# Mutating a nanobody against a DUF3606 domain

The starting design is a 126-residue nanobody modelled against a DUF3606 domain-containing protein from Ferruginibacter.

Target: MSSEIKIKIPVKFDTINSNDLSELIWWSAHLGVGPEKLLSAIDHIGNSVQEVRKHIGLRNTEGNQKLR

Starting design: QVQLVESGGGLVQAGDSLRLSCAASGRTDSIALIAWFRQAPGKEREFVAAILWSGRGAYYADSVRGRFTISKDNAKNTVNLRMNSLKSEDTAIYYCAALPESSGYLSSSDELFDYWGQGTQVTVSS

Here is the predicted structure of the unmutated complex.
């Protein structure tokens, strides 16, 4: 049986709506971090995609950046 | 590997409350979040609620927001779904499912959740 949760492409690409589970999972996949780590980053630096990418990149030096 | 077992289903009257439990065992340190889904006869399975394994974030479908509460009991590795003000349309088989930390970050488009329980029946009579 397959899941029927549909991961939707975010409406805006400049901020992360962490209150939306679909968007949280989508950004977790595209930023290469798990949902818990993503939420921790947002708690520290806010929900700006640009700032979150910098925060994650500084910790991972080019890390596991996979766009899928 | 993770195993999930649901419990707490049953037959209740409209307006009643019911508490479902999802007990996780095995490699529970690899779980990112637990979600509840439900499937009514003749309908597709639908999302109900989810909680991060840490217990910090909870998410709800619009149809249950304000009536259902998801919570995690860290001491028992159990996620609970408290269902208040039950309606006949809540009648369904309820499943819990686990999203692992290392789900490939959506490299597969087929399924988000790798581990599923067997389901527990909730029947709400009017």
């Amino acid at each position: 049986m397959s899941s029927e949760i549909k991961i939707k492409i975010p409406v805006k690409f400049d901020t992360i709506n962490s209150n939306d589970l679909s968007e949280l999972i989508w950004w977790s996949a595209h930023l290469g971090v798990g949902p818990e780590k993503l939420l921790s980053a947002i708690d520290h630096i806010g929900n700006s995609v640009q700032e979150v990418r910098k925060h994650i990149g500084l910790r991972n030096t080019e890390g596991n950046q996979k766009l899928r | 590997q993770v195993q999930l077992v649901e419990s707490g289903g049953g037959l209740v009257q409209a307006g009643d409350s019911l508490r479902l439990s999802c007990a996780a065992s095995g490699r529970t340190d690899s779980i990112a979040l637990i979600a509840w889904f439900r499937q009514a006869p003749g309908k597709e399975r639908e999302f109900v609620a989810a909680i991060l394994w840490s217990g910090r974030g909870a998410y709800y479908a619009d149809s249950v927001r304000g009536r259902f509460t998801i919570s995690k009991d860290n001491a028992k590795n159990t996620v609970n779904l408290r269902m208040n003000s039950l309606k006949s349309e809540d009648t369904a088989i309820y499943y819990c499912a686990a999203l692992p930390e290392s789900s490939g970050y959506l490299s597969s488009s087929d399924e988000l959740f790798d581990y599923w329980g067997q389901g527990t029946q909730v029947t709400v009579s009017s």

Numbering runs sequentially along each chain, with no antibody scheme, and residues are the nanobody's unless marked as the target's. Every structure and binding effect here is computed, not measured.

CDR2 lies against a helix carrying target E36, L39 and D43. CDR3 reaches target I25 and A29, while framework residues F37, R45 and W116 meet the target's N-terminal tail. Each candidate is built from the incumbent, the best design so far, and compared with it.

## A32V and A50L

Problem: What do larger side chains do in CDR1 and CDR2?

Solution: A32V with A50L gives a predicted loss. A32 rests against target P35, A50 grazes target L21, and the mutant has no reliable placement. Crowding is plausible, but neither mutation is isolated.

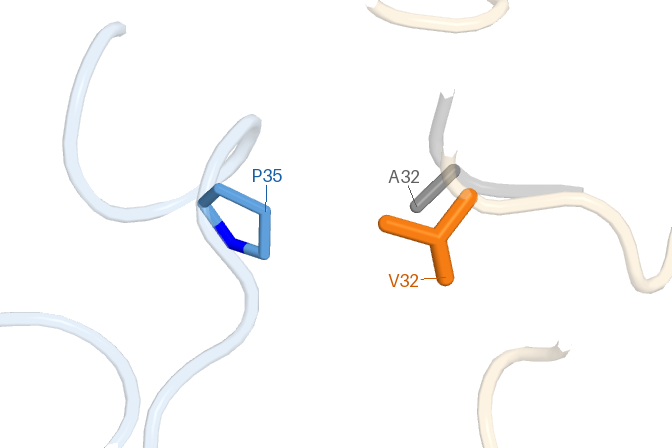
A32V near target P35, with the old side chain gray, the new one orange and target residues blue. Only one of the repeated predictions is pictured each time, with dashes for its possible hydrogen bonds; the text follows the consensus of the predictions, so the two can differ.

## L52R

Problem: How does a positive charge fare at this CDR2 position?

Solution: L52R is predicted to stabilize the complex and becomes the incumbent. Leucine only leans on target E36 and L39. Arginine keeps the L39 contact and forms salt bridges to target E36 and D43, probably a better match for this acidic surface. Elsewhere, E101 gains hydrogen bonds to the target backbone.

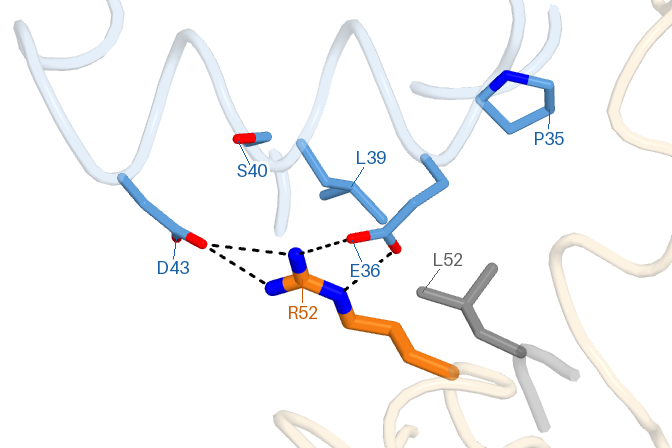
L52R with target E36, L39 and D43.

## E111T

Problem: Does removing this CDR3 charge matter?

Solution: E111T leaves predicted stability essentially unchanged, so the incumbent stays. Glutamate sits near the like-charged target E4, while threonine just brushes target S2. Any repulsion seems to cost little.

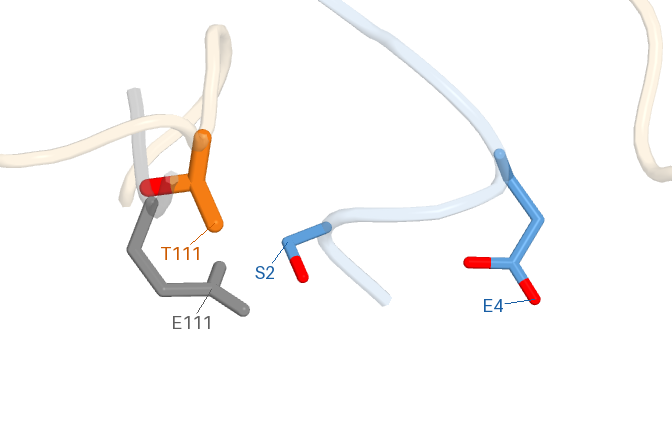
E111T with target S2 and E4.

## R56H

Problem: Can histidine replace this CDR2 arginine?

Solution: R56H brings a large predicted loss. R56 forms a salt bridge with target D43, and the mutant's position is uncertain. Shorter and mostly neutral, histidine probably cannot sustain that pairing.

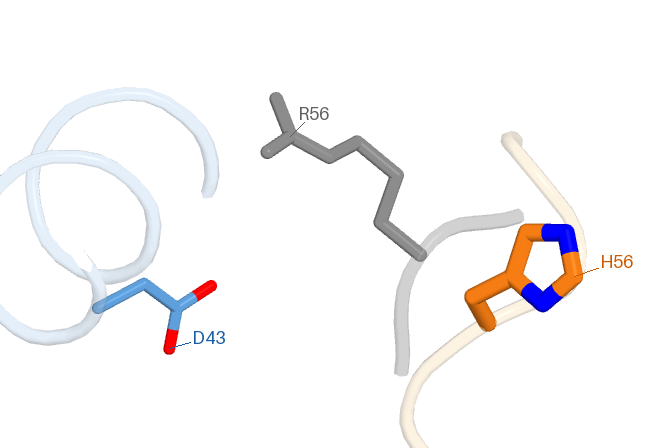
R56H beside target D43.

## R56P

Problem: What about proline at the same position?

Solution: R56P is predicted to destabilize the complex sharply, and no dependable arrangement emerges. Proline offers target D43 no charge and also constrains the loop. Both replacements suggest that the salt bridge matters.

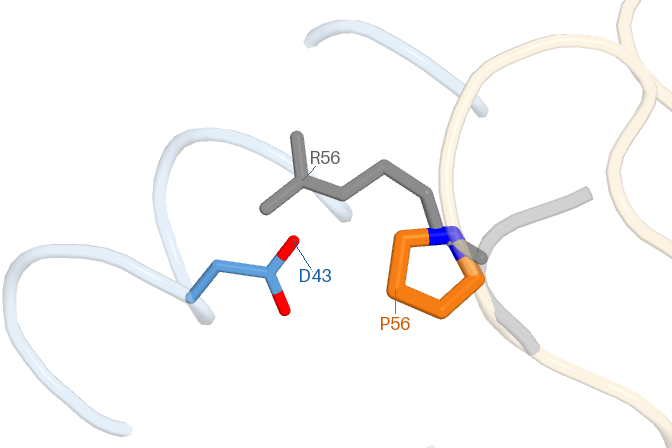
R56P, overlaid on the earlier design's pose, beside target D43.

## F113Q

Problem: Can this CDR3 aromatic become polar?

Solution: A large predicted loss follows F113Q, with the docking left unresolved. F113 only skims target I5 in the incumbent, too little to explain the result. Its ring may help support CDR3 itself.

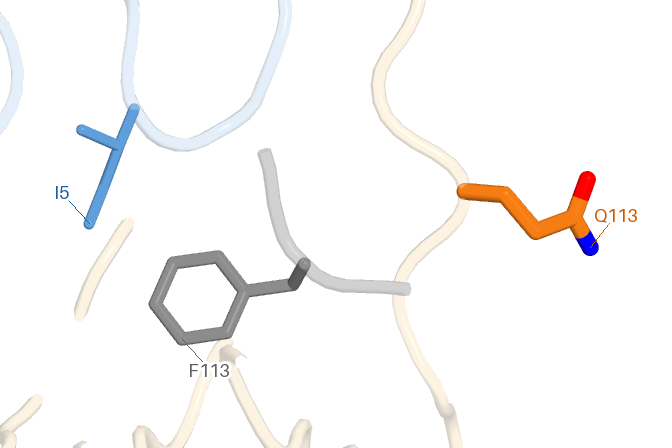
F113Q, overlaid on the earlier design's pose, near target I5.

## R52K

Problem: Are lysine and arginine interchangeable here?

Solution: R52K is predicted to destabilize the complex severely. Arginine spans target E36 and D43, whereas the lysine variant finds no convincing fit. Charge alone appears insufficient, and arginine's longer reach and broad guanidinium group may be what serves both acids.

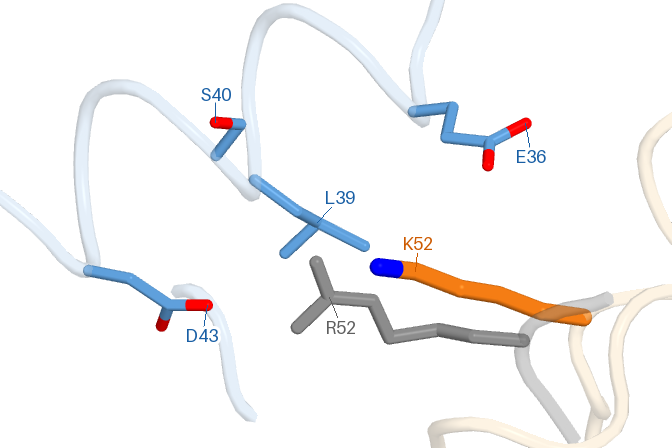
R52K with target E36, L39 and D43.

## E101R

Problem: What does reversing this CDR3 charge do?

Solution: The predicted loss from E101R is large, and the mutant cannot be placed reliably. E101 hydrogen-bonds to the backbone of target E36 and K37. Exposed backbone NH groups at a helix's start generally welcome a carboxylate, a role arginine cannot fill.

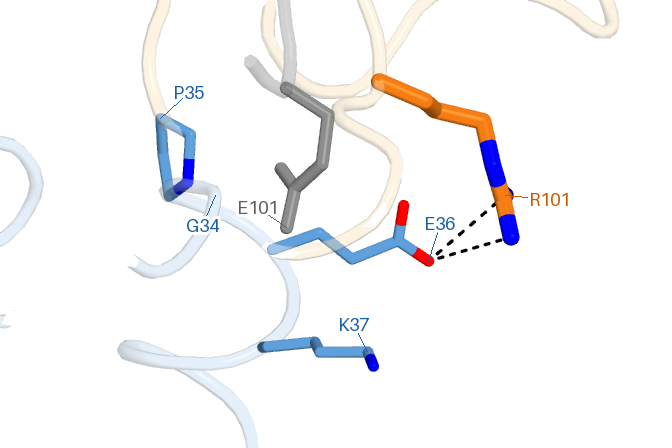
E101R with target G34, E36 and K37.

## E101R and L112P

Problem: How does that reversal fare alongside a CDR3 proline?

Solution: E101R with L112P also gives a large predicted loss and an uncertain pose. L112 lies against target I5, I7 and I25. Because E101R does similar damage alone, this candidate says little about the proline.

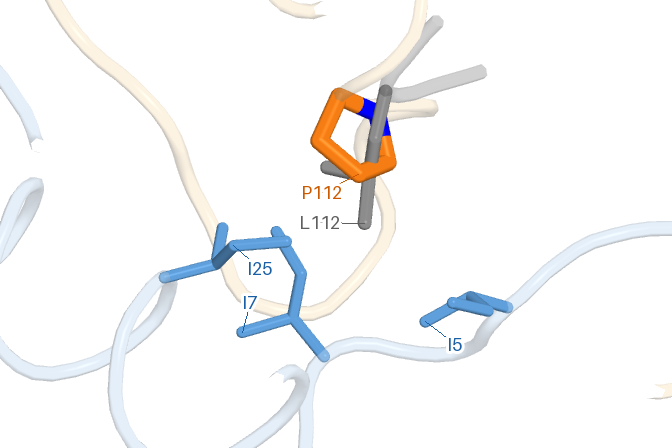
L112P with target I5, I7 and I25.

## E101D

Problem: What happens if the acid is shortened?

Solution: E101D yields a predicted gain and is carried forward. Aspartate keeps the hydrogen bonds to the backbone of target E36 and K37 and adds a salt bridge with K37. The shorter chain apparently positions its charge to do both jobs.

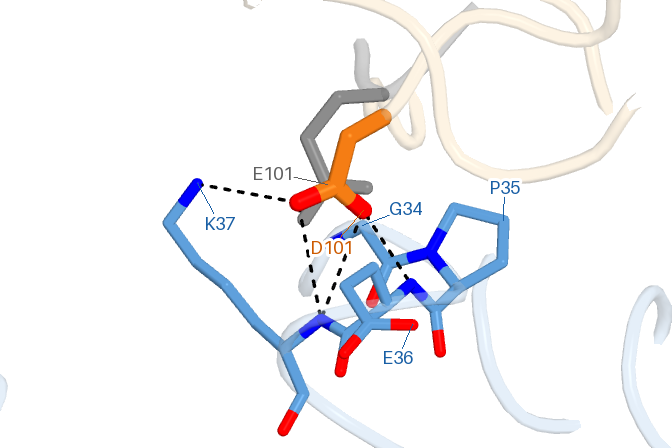
E101D with target G34, E36 and K37.

## L106V and F113S

Problem: Can two hydrophobic CDR3 side chains shrink?

Solution: Together, L106V and F113S are predicted to destabilize the complex greatly. Valine gives up leucine's contacts with target S28 and A29 and only grazes target I25, while serine loses target I5. Poorer packing is a likely cause, though the blame cannot be divided.

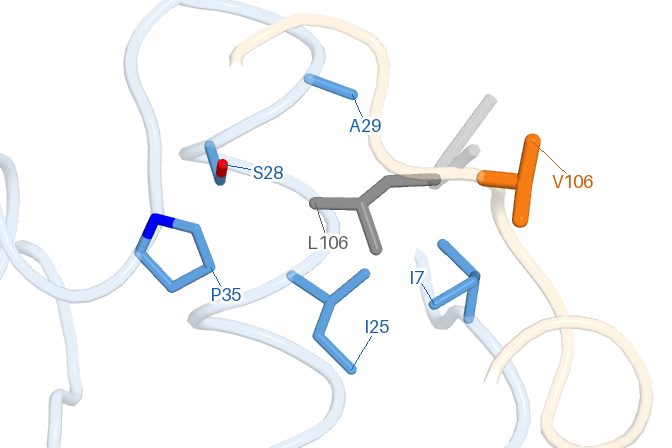
L106V with target I25, S28 and A29.

## L112P

Problem: What does the proline do alone?

Solution: L112P delivers a predicted gain, making it the new incumbent. Proline retains target I5 and I25 but gives up K6 and I7, so its own contacts do not explain the gain. It may shape CDR3 favorably, since S103 and E111 acquire hydrogen bonds to the backbone of target G32 and S3, respectively.

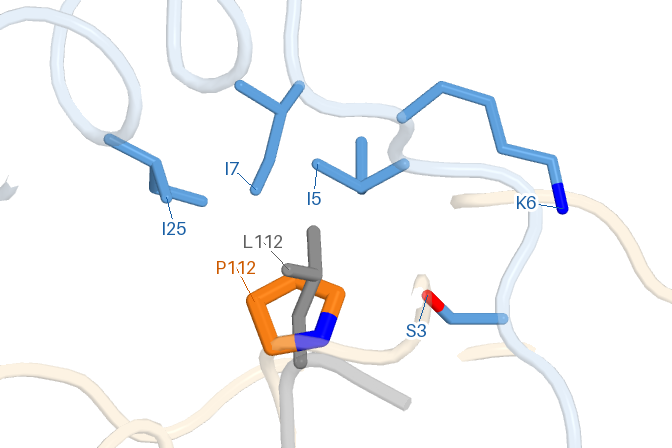
L112P with target I5, K6, I7 and I25.

## L99P

Problem: Does proline suit the start of CDR3?

Solution: L99P produces a large predicted loss, with no trustworthy pose. L99 nestles against target I25 and P35. Proline probably sacrifices that hydrophobic reach and may distort the loop.

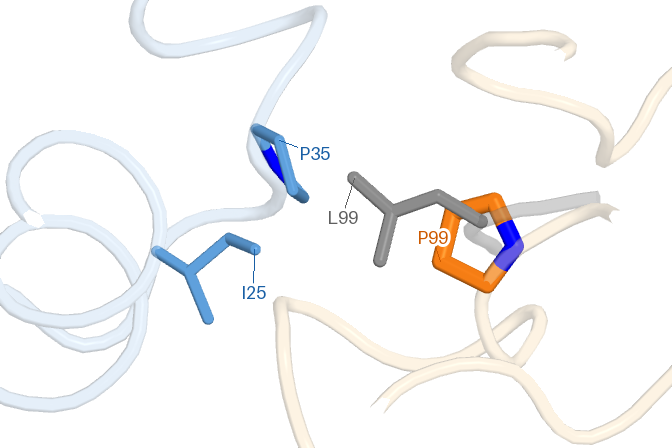
L99P, overlaid on the earlier design's pose, with target I25 and P35.

## G104N and Y105L

Problem: What comes of changing two neighbors in mid-CDR3?

Solution: G104N with Y105L is predicted to stabilize the complex, and both join the incumbent. Neither original residue touches the target consistently, nor does N104, but L105 settles against target P35. That nonpolar contact may help, although neither mutation is tested alone.

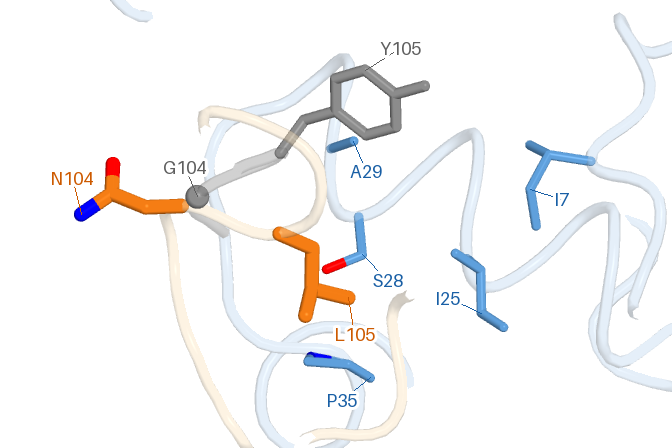
Y105L and G104N with target I25, A29 and P35.

## D101W and S103L

Problem: How do bulky hydrophobic residues fare at these CDR3 positions?

Solution: D101W with S103L causes a large predicted loss. Tryptophan still touches target E36, but aspartate's backbone hydrogen bonds and its salt bridge to target K37 disappear. L103 meets target P35, which L105 loses. The missing polar anchor is a plausible cause, though the effects are entangled.

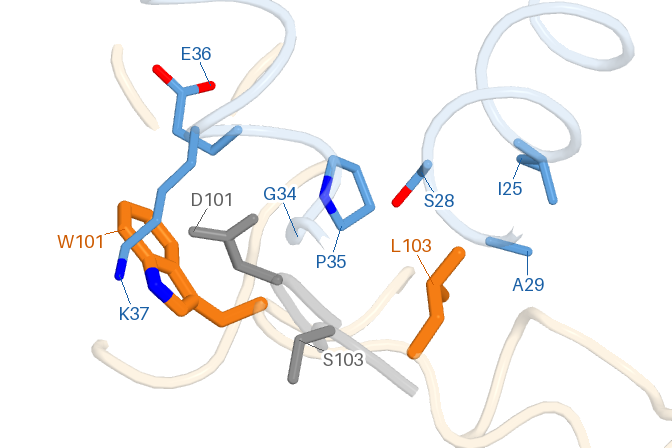
D101W and S103L with target P35, E36 and K37.

## A32Q and S54Y

Problem: What do larger polar residues do in CDR1 and CDR2?

Solution: This pair, A32Q and S54Y, is predicted to destabilize the complex heavily, leaving its geometry unclear. A32 sits against target P35 and E36, and S54 brushes that same glutamate. Either replacement might crowd the helix.

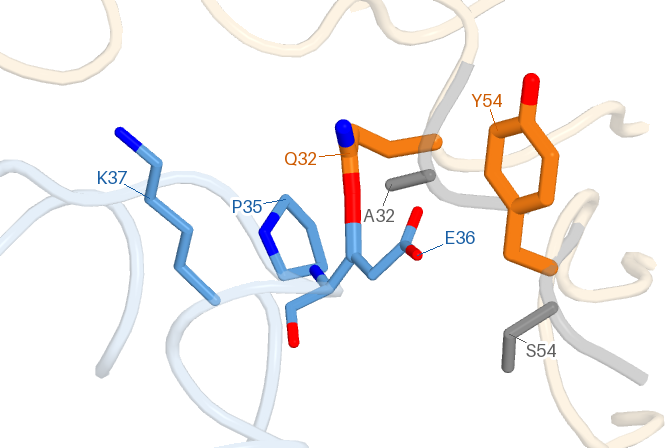
A32Q and S54Y with target P35, E36 and K37.

## D101W and S102G

Problem: How does the tryptophan fare beside a glycine?

Solution: D101W with S102G shows a large predicted loss and no reliable docking. S102 touches the target only lightly, around V33 to P35. Losing the D101 carboxylate is again the likelier explanation, but glycine's contribution is unknown.

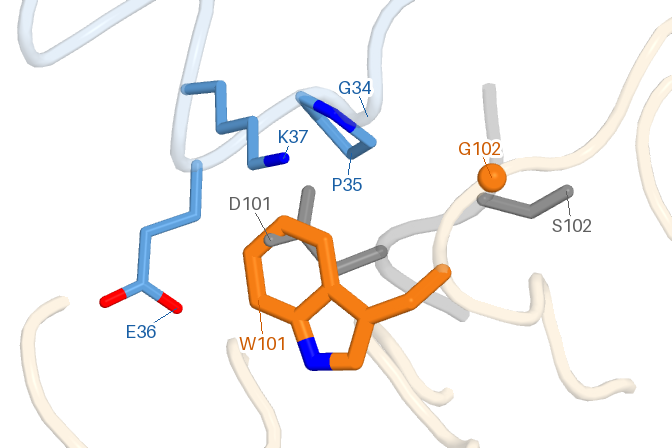
D101W and S102G with target G34, P35, E36 and K37.

## R52Y

Problem: Can an aromatic ring take this CDR2 position?

Solution: R52Y results in a predicted loss, so the incumbent stands. Tyrosine contacts target L24 and L39 but forfeits the salt bridges to target E36 and D43. R56 picks up E36, apparently without compensating fully.

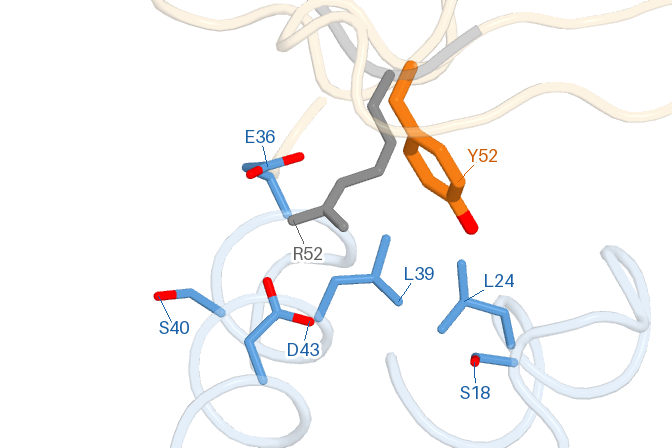
R52Y with target L24, E36, L39 and D43.

## The resulting design

The best design carries L52R, E101D, G104N, Y105L and L112P. It shows a large predicted gain over the start, with a confidently modelled interface.

Final design: QVQLVESGGGLVQAGDSLRLSCAASGRTDSIALIAWFRQAPGKEREFVAAIRWSGRGAYYADSVRGRFTISKDNAKNTVNLRMNSLKSEDTAIYYCAALPDSSNLLSSSDEPFDYWGQGTQVTVSS

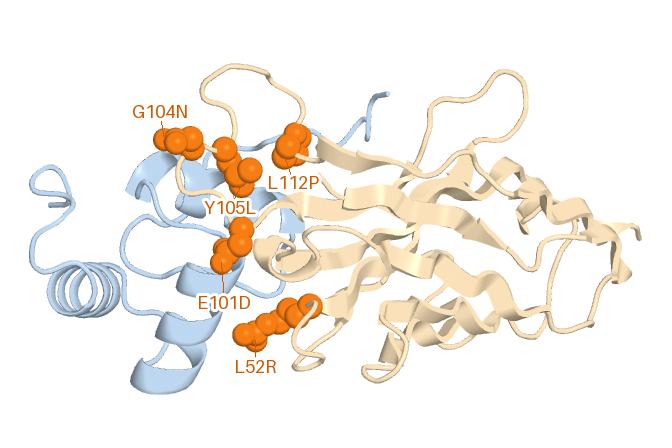
The final complex, with the target pale blue, the nanobody pale orange and the changed side chains as orange spheres.

## What this target wants

The predictions favor arginines at 52 and 56 facing the target's acidic helix, with R52 spanning target E36 and D43. They also favor a short acid at 101, engaging the target backbone at E36 and K37 along with K37's charge.

Around those anchors, the preferred design has leucines at 99, 105 and 106 covering target I25, A29 and P35, though the evidence for the latter two comes from paired mutations. Proline is favored at 112 and phenylalanine at 113, while framework residues hold the target's tail.

The predictions argue against replacing either arginine (even with lysine at 52), removing the acid at 101, putting proline at 99 or making 113 polar. Paired mutations also suggest caution about adding bulk around 32, 50 and 54.